The target is the SoxS protein from Paracoccus.

Target sequence: MAAAMMPGAVQAGQTGLNWNRQSLRLMMVSEAGCEFCRAWRAQIAPGFDRSRPGVAAPLFEVDMNGPYPDGLALAGRPRVTPSFILLDRGVETGRIEGYVGARDFYPVLERMMTRAGAAVPRMGA

Starting minibinder sequence: MKKYRLKNQKELEKEIEGKRLVEVKFPKGEVIKAEEEGVEEVEALENGFALVAKKKIFAYNWKMKGIIFVLKDKNQ

All structures and binding effects described here are computed predictions, not measurements.

## Step 1: Position 47

The binder's Asn47 sits in a loop and only grazes the target's Val100, Arg103 and Asp104. Does changing asparagine 47 to valine improve binding?

No, predicted binding is far worse, and the starting design remains the current lead. The variant finds no reliable placement on the target, perhaps because the loop needs a backbone shape that asparagine adopts more easily.

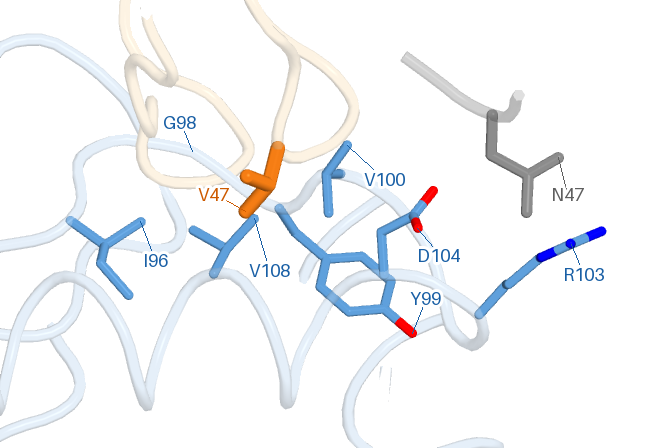
Asparagine 47 (gray) to valine (orange), overlaid on the earlier pose, with target residues including Val100, Arg103 and Asp104 in blue. In every panel, a dashed line is a polar contact in that particular model; a bond that most other predictions lack is treated as absent in the text.

## Step 2: Position 61

Asn61, on binder strand 6, rests against the target's Phe36 and Val100 and hydrogen-bonds to the Val100 backbone. How would the binder fare with asparagine 61 to phenylalanine?

Likely worse than the current lead. The ring touches the target's Phe36, Val100 and Gly101, but the hydrogen bond disappears and binder Lys63 leaves Phe36. Extra bulk seems a poor substitute for that bond.

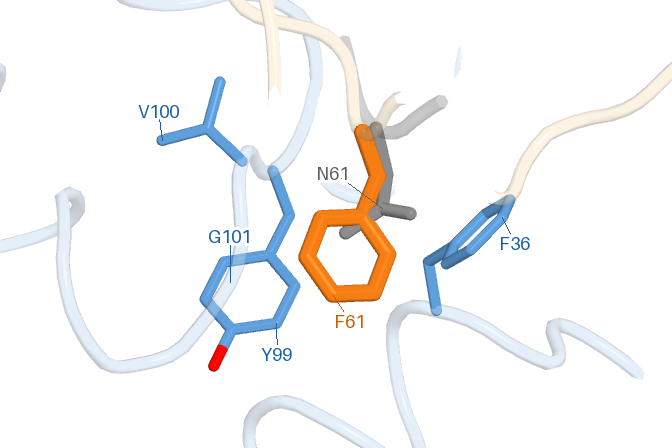
Asparagine 61 to phenylalanine, with target Phe36, Tyr99, Val100 and Gly101.

## Step 3: Position 59

Ala59, also on binder strand 6, pairs its backbone with the target's Glu97 and Tyr99. What is the outcome of alanine 59 to phenylalanine?

Predicted binding is greatly impaired. The ring reaches the target's Ile96, Val100 and Val108, but the Tyr99 pairing is lost, as are hydrogen bonds to target Val100 and Arg115. A large side chain probably pries the strand away.

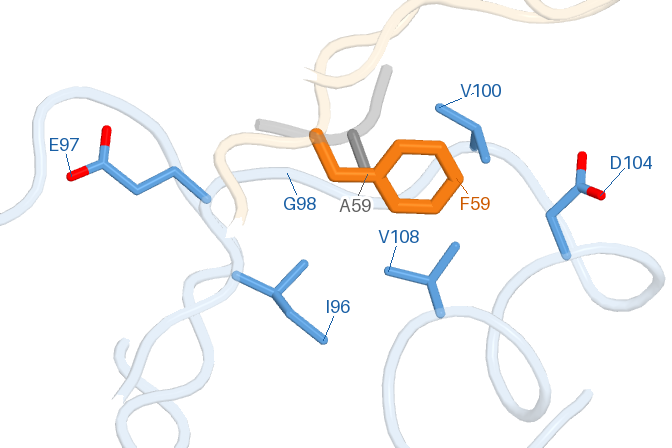
Alanine 59 to phenylalanine, with target residues including Ile96, Glu97, Val100 and Val108.

## Step 4: Position 26

Phe26, on binder strand 2, has no lasting contact with the target. Is phenylalanine 26 to leucine a gain, a loss or neither?

A large predicted gain, and this becomes the current lead. Leucine also stays clear of the target. Elsewhere, binder Lys56 gains a salt bridge to target Glu97, while binder Lys54 loses its hydrogen bond to target Arg115. No direct contact explains the gain; the binder's own packing may improve.

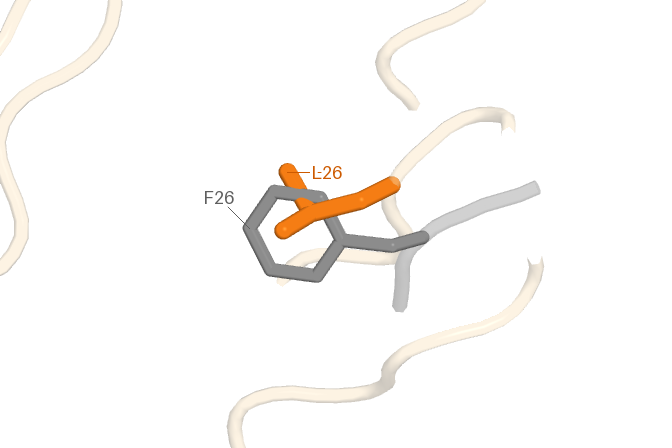
Phenylalanine 26 to leucine, with no target residue near enough to show.

## Step 5: Position 60

In the current lead, Tyr60 on strand 6 only brushes the target's Val80 and the stretch from Glu97 to Val100. What is the expected effect of tyrosine 60 to isoleucine?

It is expected to enhance binding, and the change is kept. Isoleucine's own contacts are light, but binder Leu45 now meets target Val100 and Val108, while binder Asn47 loses hydrogen bonds to target Arg103 and Asp104. The benefit may come from the interface settling differently.

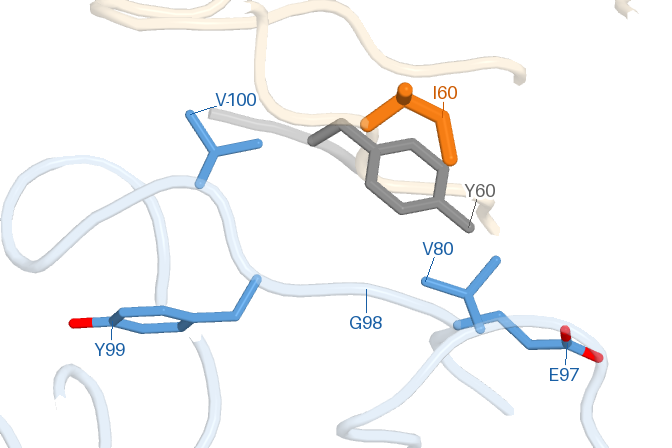
Tyrosine 60 to isoleucine, with target Val80 and Glu97 through Val100.

## Step 6: Position 40

Glu40, on binder strand 4, forms a salt bridge with the target's Arg115. Does glutamate 40 to glutamine reduce affinity?

No, predicted affinity seems steady, and the current lead stands. Glutamine hydrogen-bonds to the same arginine, which suggests that a neutral polar partner is enough here.

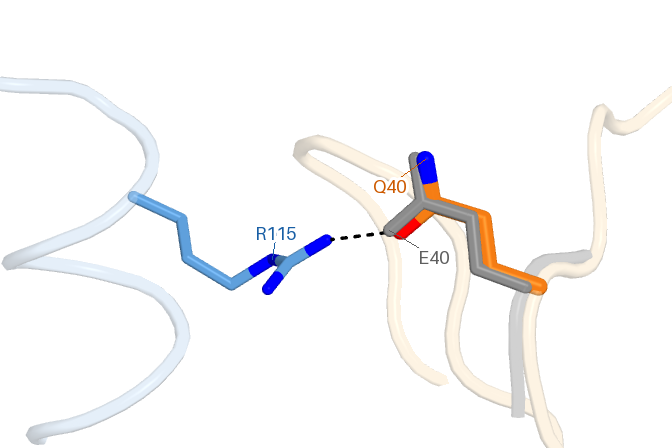
Glutamate 40 to glutamine, with target Arg115.

## Step 7: Position 43

Glu43, further along binder strand 4, forms a salt bridge with the target's Arg111. Does glutamate 43 to serine make the design bind better?

No, it is predicted to bind worse. Serine scarcely reaches Arg111, and binder Glu30 and Glu37 lose contact with target Arg79. Losing the negative charge beside Arg111 is the likely cost.

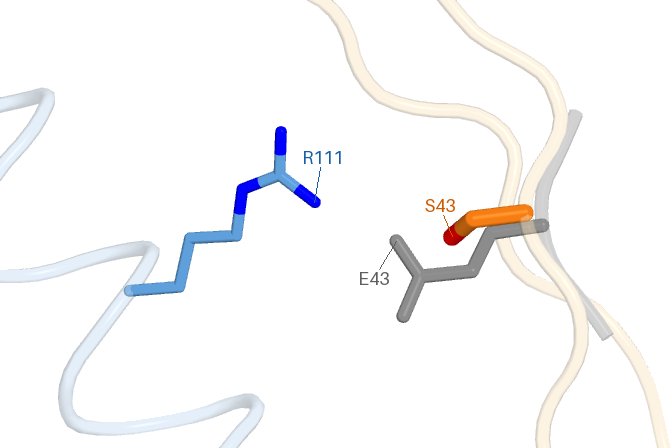
Glutamate 43 to serine, with target Arg111.

## Step 8: Position 45

Leu45, on binder strand 4, lies against the target's Val100, Asp104 and Val108. How would a binder carrying leucine 45 to phenylalanine compare?

It is predicted to be on par with the current lead, and is not kept. The ring meets the same residues, while binder Glu46 loses contacts with target Arg103 and Asp104. This patch appears to accept either hydrophobic side chain.

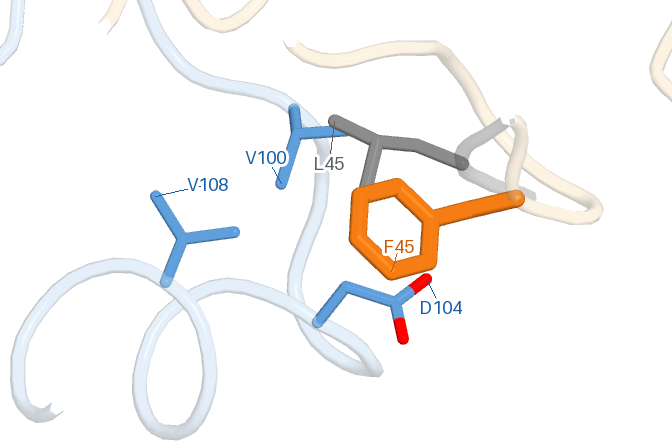
Leucine 45 to phenylalanine, with target Val100, Asp104 and Val108.

## Step 9: Position 58

Phe58, on binder strand 6, leans on the target's Arg79 and Glu97. How does binding respond to phenylalanine 58 to histidine?

Modelled binding is severely impaired, and no dependable bound arrangement emerges. The smaller, more polar ring may cover the hydrocarbon parts of those target side chains less well.

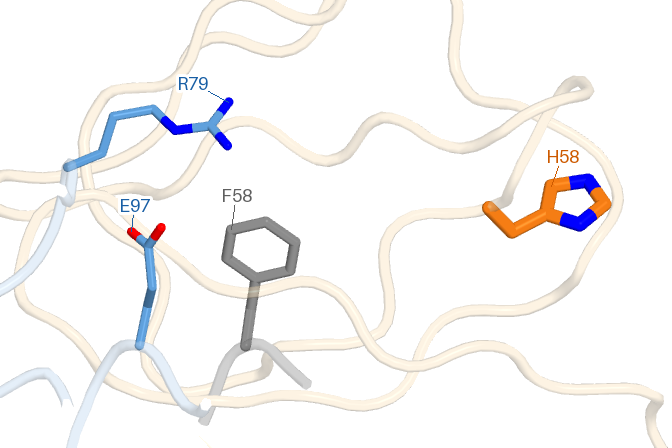
Phenylalanine 58 to histidine, overlaid on the earlier pose, with target Arg79 and Glu97.

## Step 10: Position 47

The binder's loop residue Asn47 now lightly touches the target's Val100 and Asp104. Gain, loss or no change from asparagine 47 to tryptophan?

A large predicted loss, with no convincing placement on the target. Since valine and tryptophan differ so much in size, the shared problem may be losing asparagine's support for the loop.

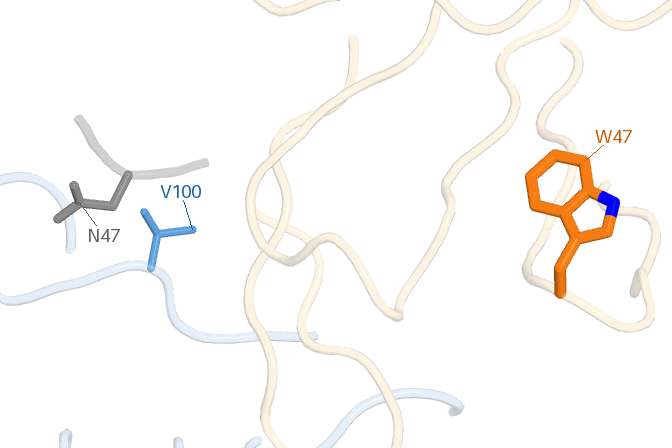
Asparagine 47 to tryptophan, overlaid on the earlier pose, with target Val100.

## Step 11: Positions 41 and 47

Glu41, on binder strand 4, forms a salt bridge with target Arg111, while binder Asn47 grazes target Val100 and Asp104. What should we expect from glutamate 41 to tryptophan together with asparagine 47 to tyrosine?

The pair is expected to diminish binding greatly. Tryptophan lies against target Arg111 and Arg115 without the salt bridge, and tyrosine hardly meets Val100. Binder Glu30 and Glu37 also lose target Arg79. The result fits the sensitivity of position 47, but neither change can be singled out.

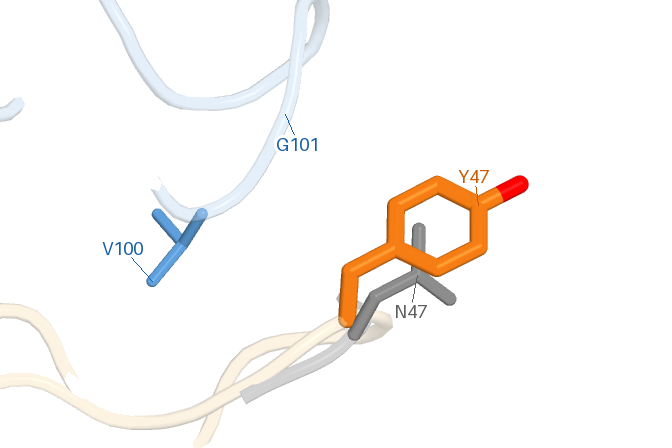
Asparagine 47 to tyrosine, with target Val100 and Gly101.

## Step 12: Position 52

Val52, on binder strand 5, sits against the target's Arg111 and Arg115. Does valine 52 to glutamate lower affinity?

Yes, predicted affinity drops sharply, and the binder's position becomes uncertain. Nearby arginines do not guarantee that an acid will help: its charge might be partly buried, or repelled by the glutamates on binder strand 4.

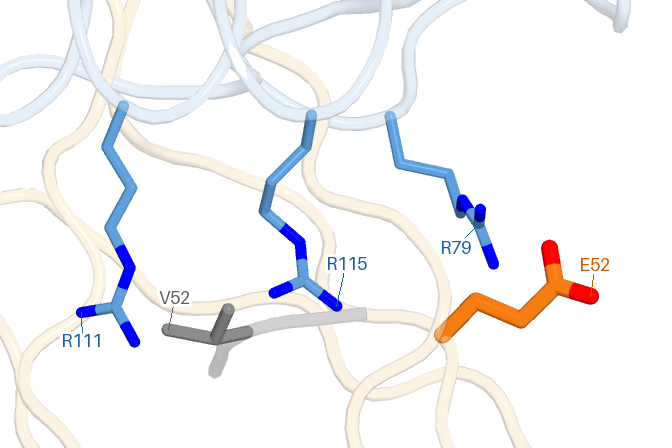
Valine 52 to glutamate, overlaid on the earlier pose, with target Arg79, Arg111 and Arg115.

## Step 13: Position 59

The binder's Ala59 makes backbone hydrogen bonds with the target's Glu97 and Tyr99. Does alanine 59 to glycine strengthen binding?

No, computed binding is worse. Glycine keeps the Glu97 pairing but loses Tyr99, and contacts with target Arg79 fall away elsewhere. Its flexibility probably loosens strand 6, whereas alanine steadies the strand without crowding it.

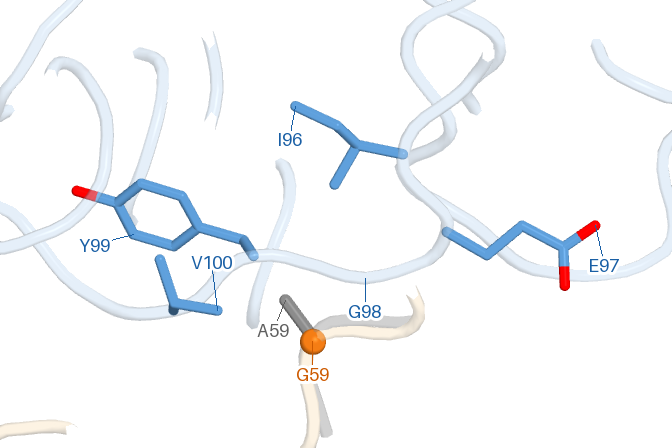
Alanine 59 to glycine, with target Ile96 through Val100.

## Step 14: Positions 41 and 48

Binder Glu41 pairs with target Arg111, and Gly48, on binder strand 5, skims target Val100. How would the design fare with glutamate 41 to tyrosine plus glycine 48 to valine?

It is predicted to fare far worse than the current lead, with no trustworthy bound structure. Removing the salt bridge, adding bulk where glycine sat, or both could be responsible.

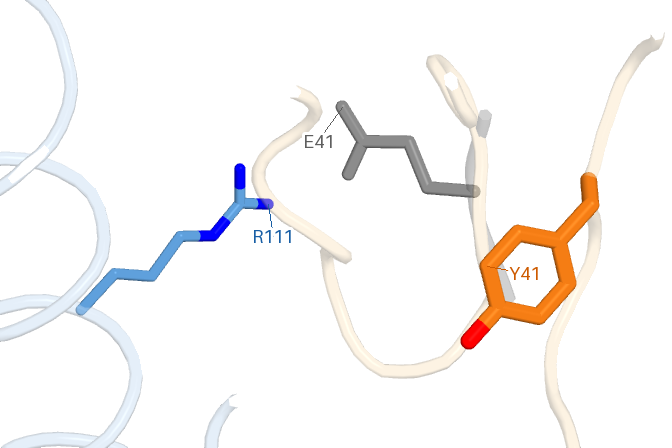
Glutamate 41 to tyrosine, overlaid on the earlier pose, with target Arg111.

## Step 15: Positions 40 and 61

Binder Glu40 forms a salt bridge with target Arg115. Binder Asn61 touches target Phe36 and Val100 and hydrogen-bonds to the backbone of Tyr99 and Val100. What comes of glutamate 40 to glutamine with asparagine 61 to threonine?

Predicted binding is impaired. Glutamine again hydrogen-bonds to Arg115, while threonine keeps the packing but loses the bonds to the backbone. Because the glutamine alone is neutral in step 6, threonine is the likelier cause.

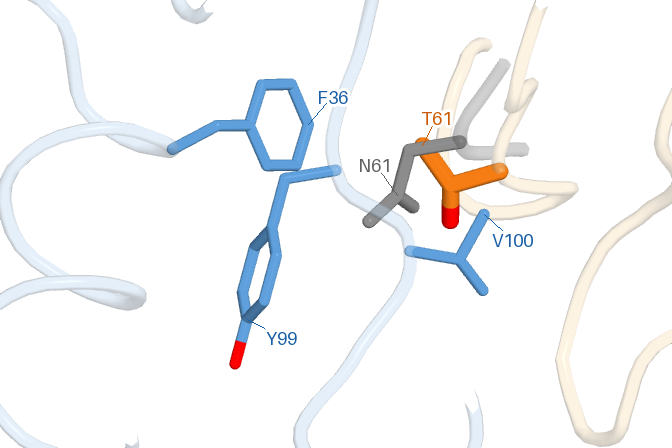
Asparagine 61 to threonine, with target Phe36, Tyr99 and Val100.

## Step 16: Position 43

The binder's Glu43 pairs its charge with the target's Arg111. Does glutamate 43 to aspartate bring a gain, a loss or neither?

Neither, by prediction, so the current lead stays. The shorter aspartate preserves the salt bridge. Set beside the serine result, this suggests that charge matters more than length.

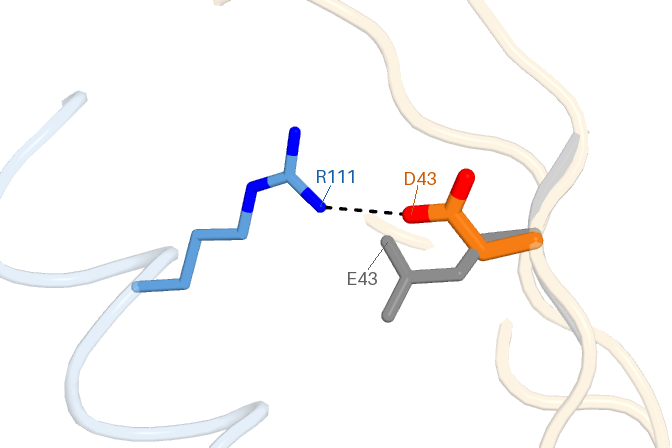
Glutamate 43 to aspartate, with target Arg111.

## Step 17: Positions 30 and 50

Glu30, on binder strand 3, rests against target Arg79, while Ala50, on binder strand 5, has no consistent target contact. What effect is expected from glutamate 30 to valine with alanine 50 to isoleucine?

They are expected to enhance binding, and both enter the current lead. Valine keeps the Arg79 contact, and isoleucine reaches target Val108. Binder Ala59 gains packing against target Gly98 and Val100, and binder Ile60 against target Val80, though binder Leu45 leaves Val100 and Val108. Better hydrophobic fit is plausible, but neither change is tested alone.

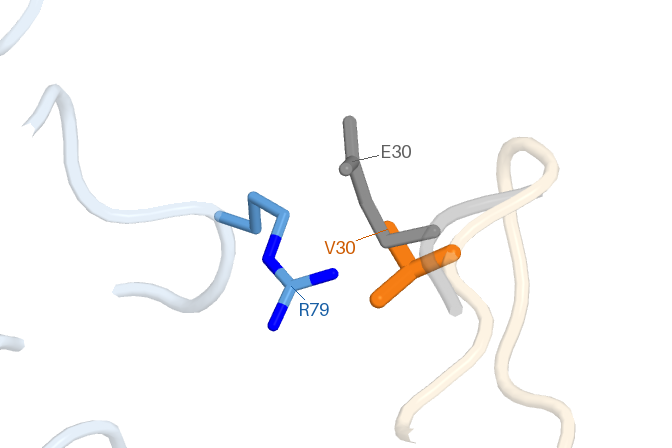
Glutamate 30 to valine, with target Arg79.

## Step 18: Position 55

Lys55, in a binder loop, pairs its backbone with that of the target's Arg95. Does lysine 55 to asparagine weaken affinity?

No, computed affinity holds about level, and the change is not kept. The same hydrogen bond forms, presumably because it does not involve the side chain.

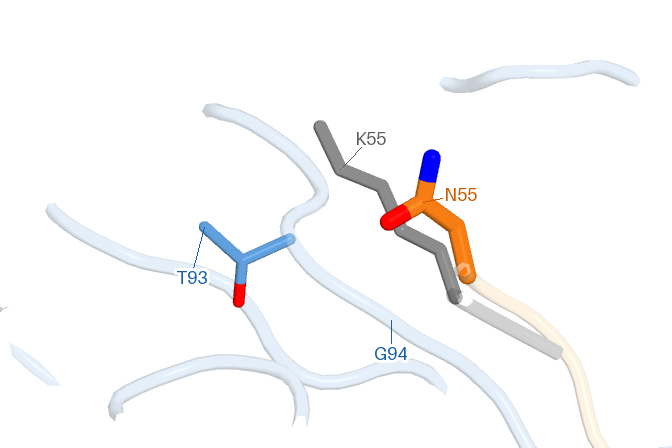
Lysine 55 to asparagine, with target Thr93 and Gly94.

## Step 19: Position 52

In the current lead, Val52 on strand 5 touches the target's Arg115. Were the binder to carry valine 52 to glutamine, how would it fare?

Likely on par with the current lead, which stays. Glutamine still meets Arg115, and binder Ile57 gains target Ile96, while some other contacts with target Arg111 and Arg115 are lost. This hints that charge is the trouble in step 12, although the lead has since changed.

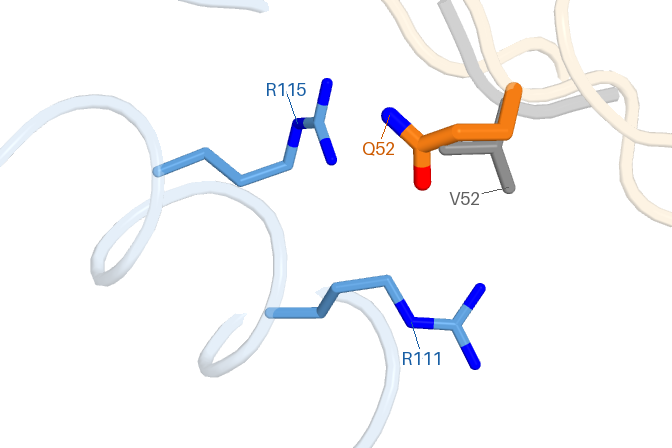
Valine 52 to glutamine, with target Arg111 and Arg115.

## The best design and what the predictions favor

The best design is that of step 17, predicted to bind far better than the start and modelled with a confident interface. It carries phenylalanine 26 to leucine, glutamate 30 to valine, alanine 50 to isoleucine and tyrosine 60 to isoleucine.

Final sequence: MKKYRLKNQKELEKEIEGKRLVEVKLPKGVVIKAEEEGVEEVEALENGFILVAKKKIFAINWKMKGIIFVLKDKNQ

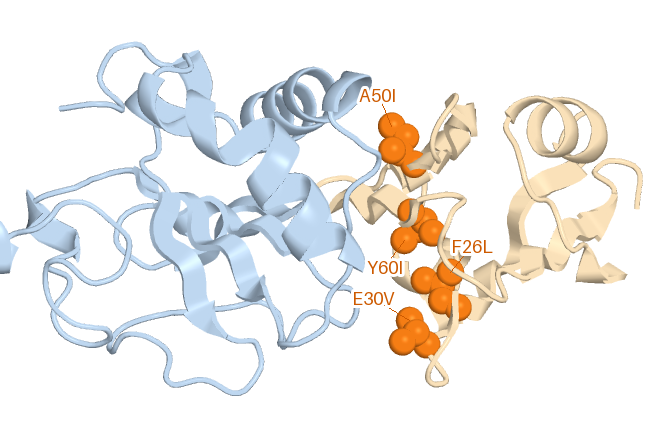
The final complex, with the target pale blue, the binder pale orange and the changed side chains as orange spheres.

The predictions favor a binder whose backbone at positions 55, 57 and 59 pairs with the target's Arg95, Glu97 and Tyr99. Along that stretch they prefer phenylalanine at 58, alanine at 59, isoleucine over tyrosine at 60, and a hydrogen-bonding asparagine at 61. Binder Ile57, never varied, nestles against the target's Val108, Arg111 and Met112.

Around this strand, they favor an acid at binder position 43 facing target Arg111, an acid or amide at 40 facing target Arg115, and leucine or phenylalanine at 45. Leucine at 26 helps without touching the target, and valine at 30 with isoleucine at 50 helps as a pair.

In the binder, the predictions argue against bulk or glycine at 59, histidine at 58, glutamate at 52, and hydrophobic or aromatic replacements for Asn47. Glu41 and Gly48 are also safer left alone, though that evidence comes only from combined changes.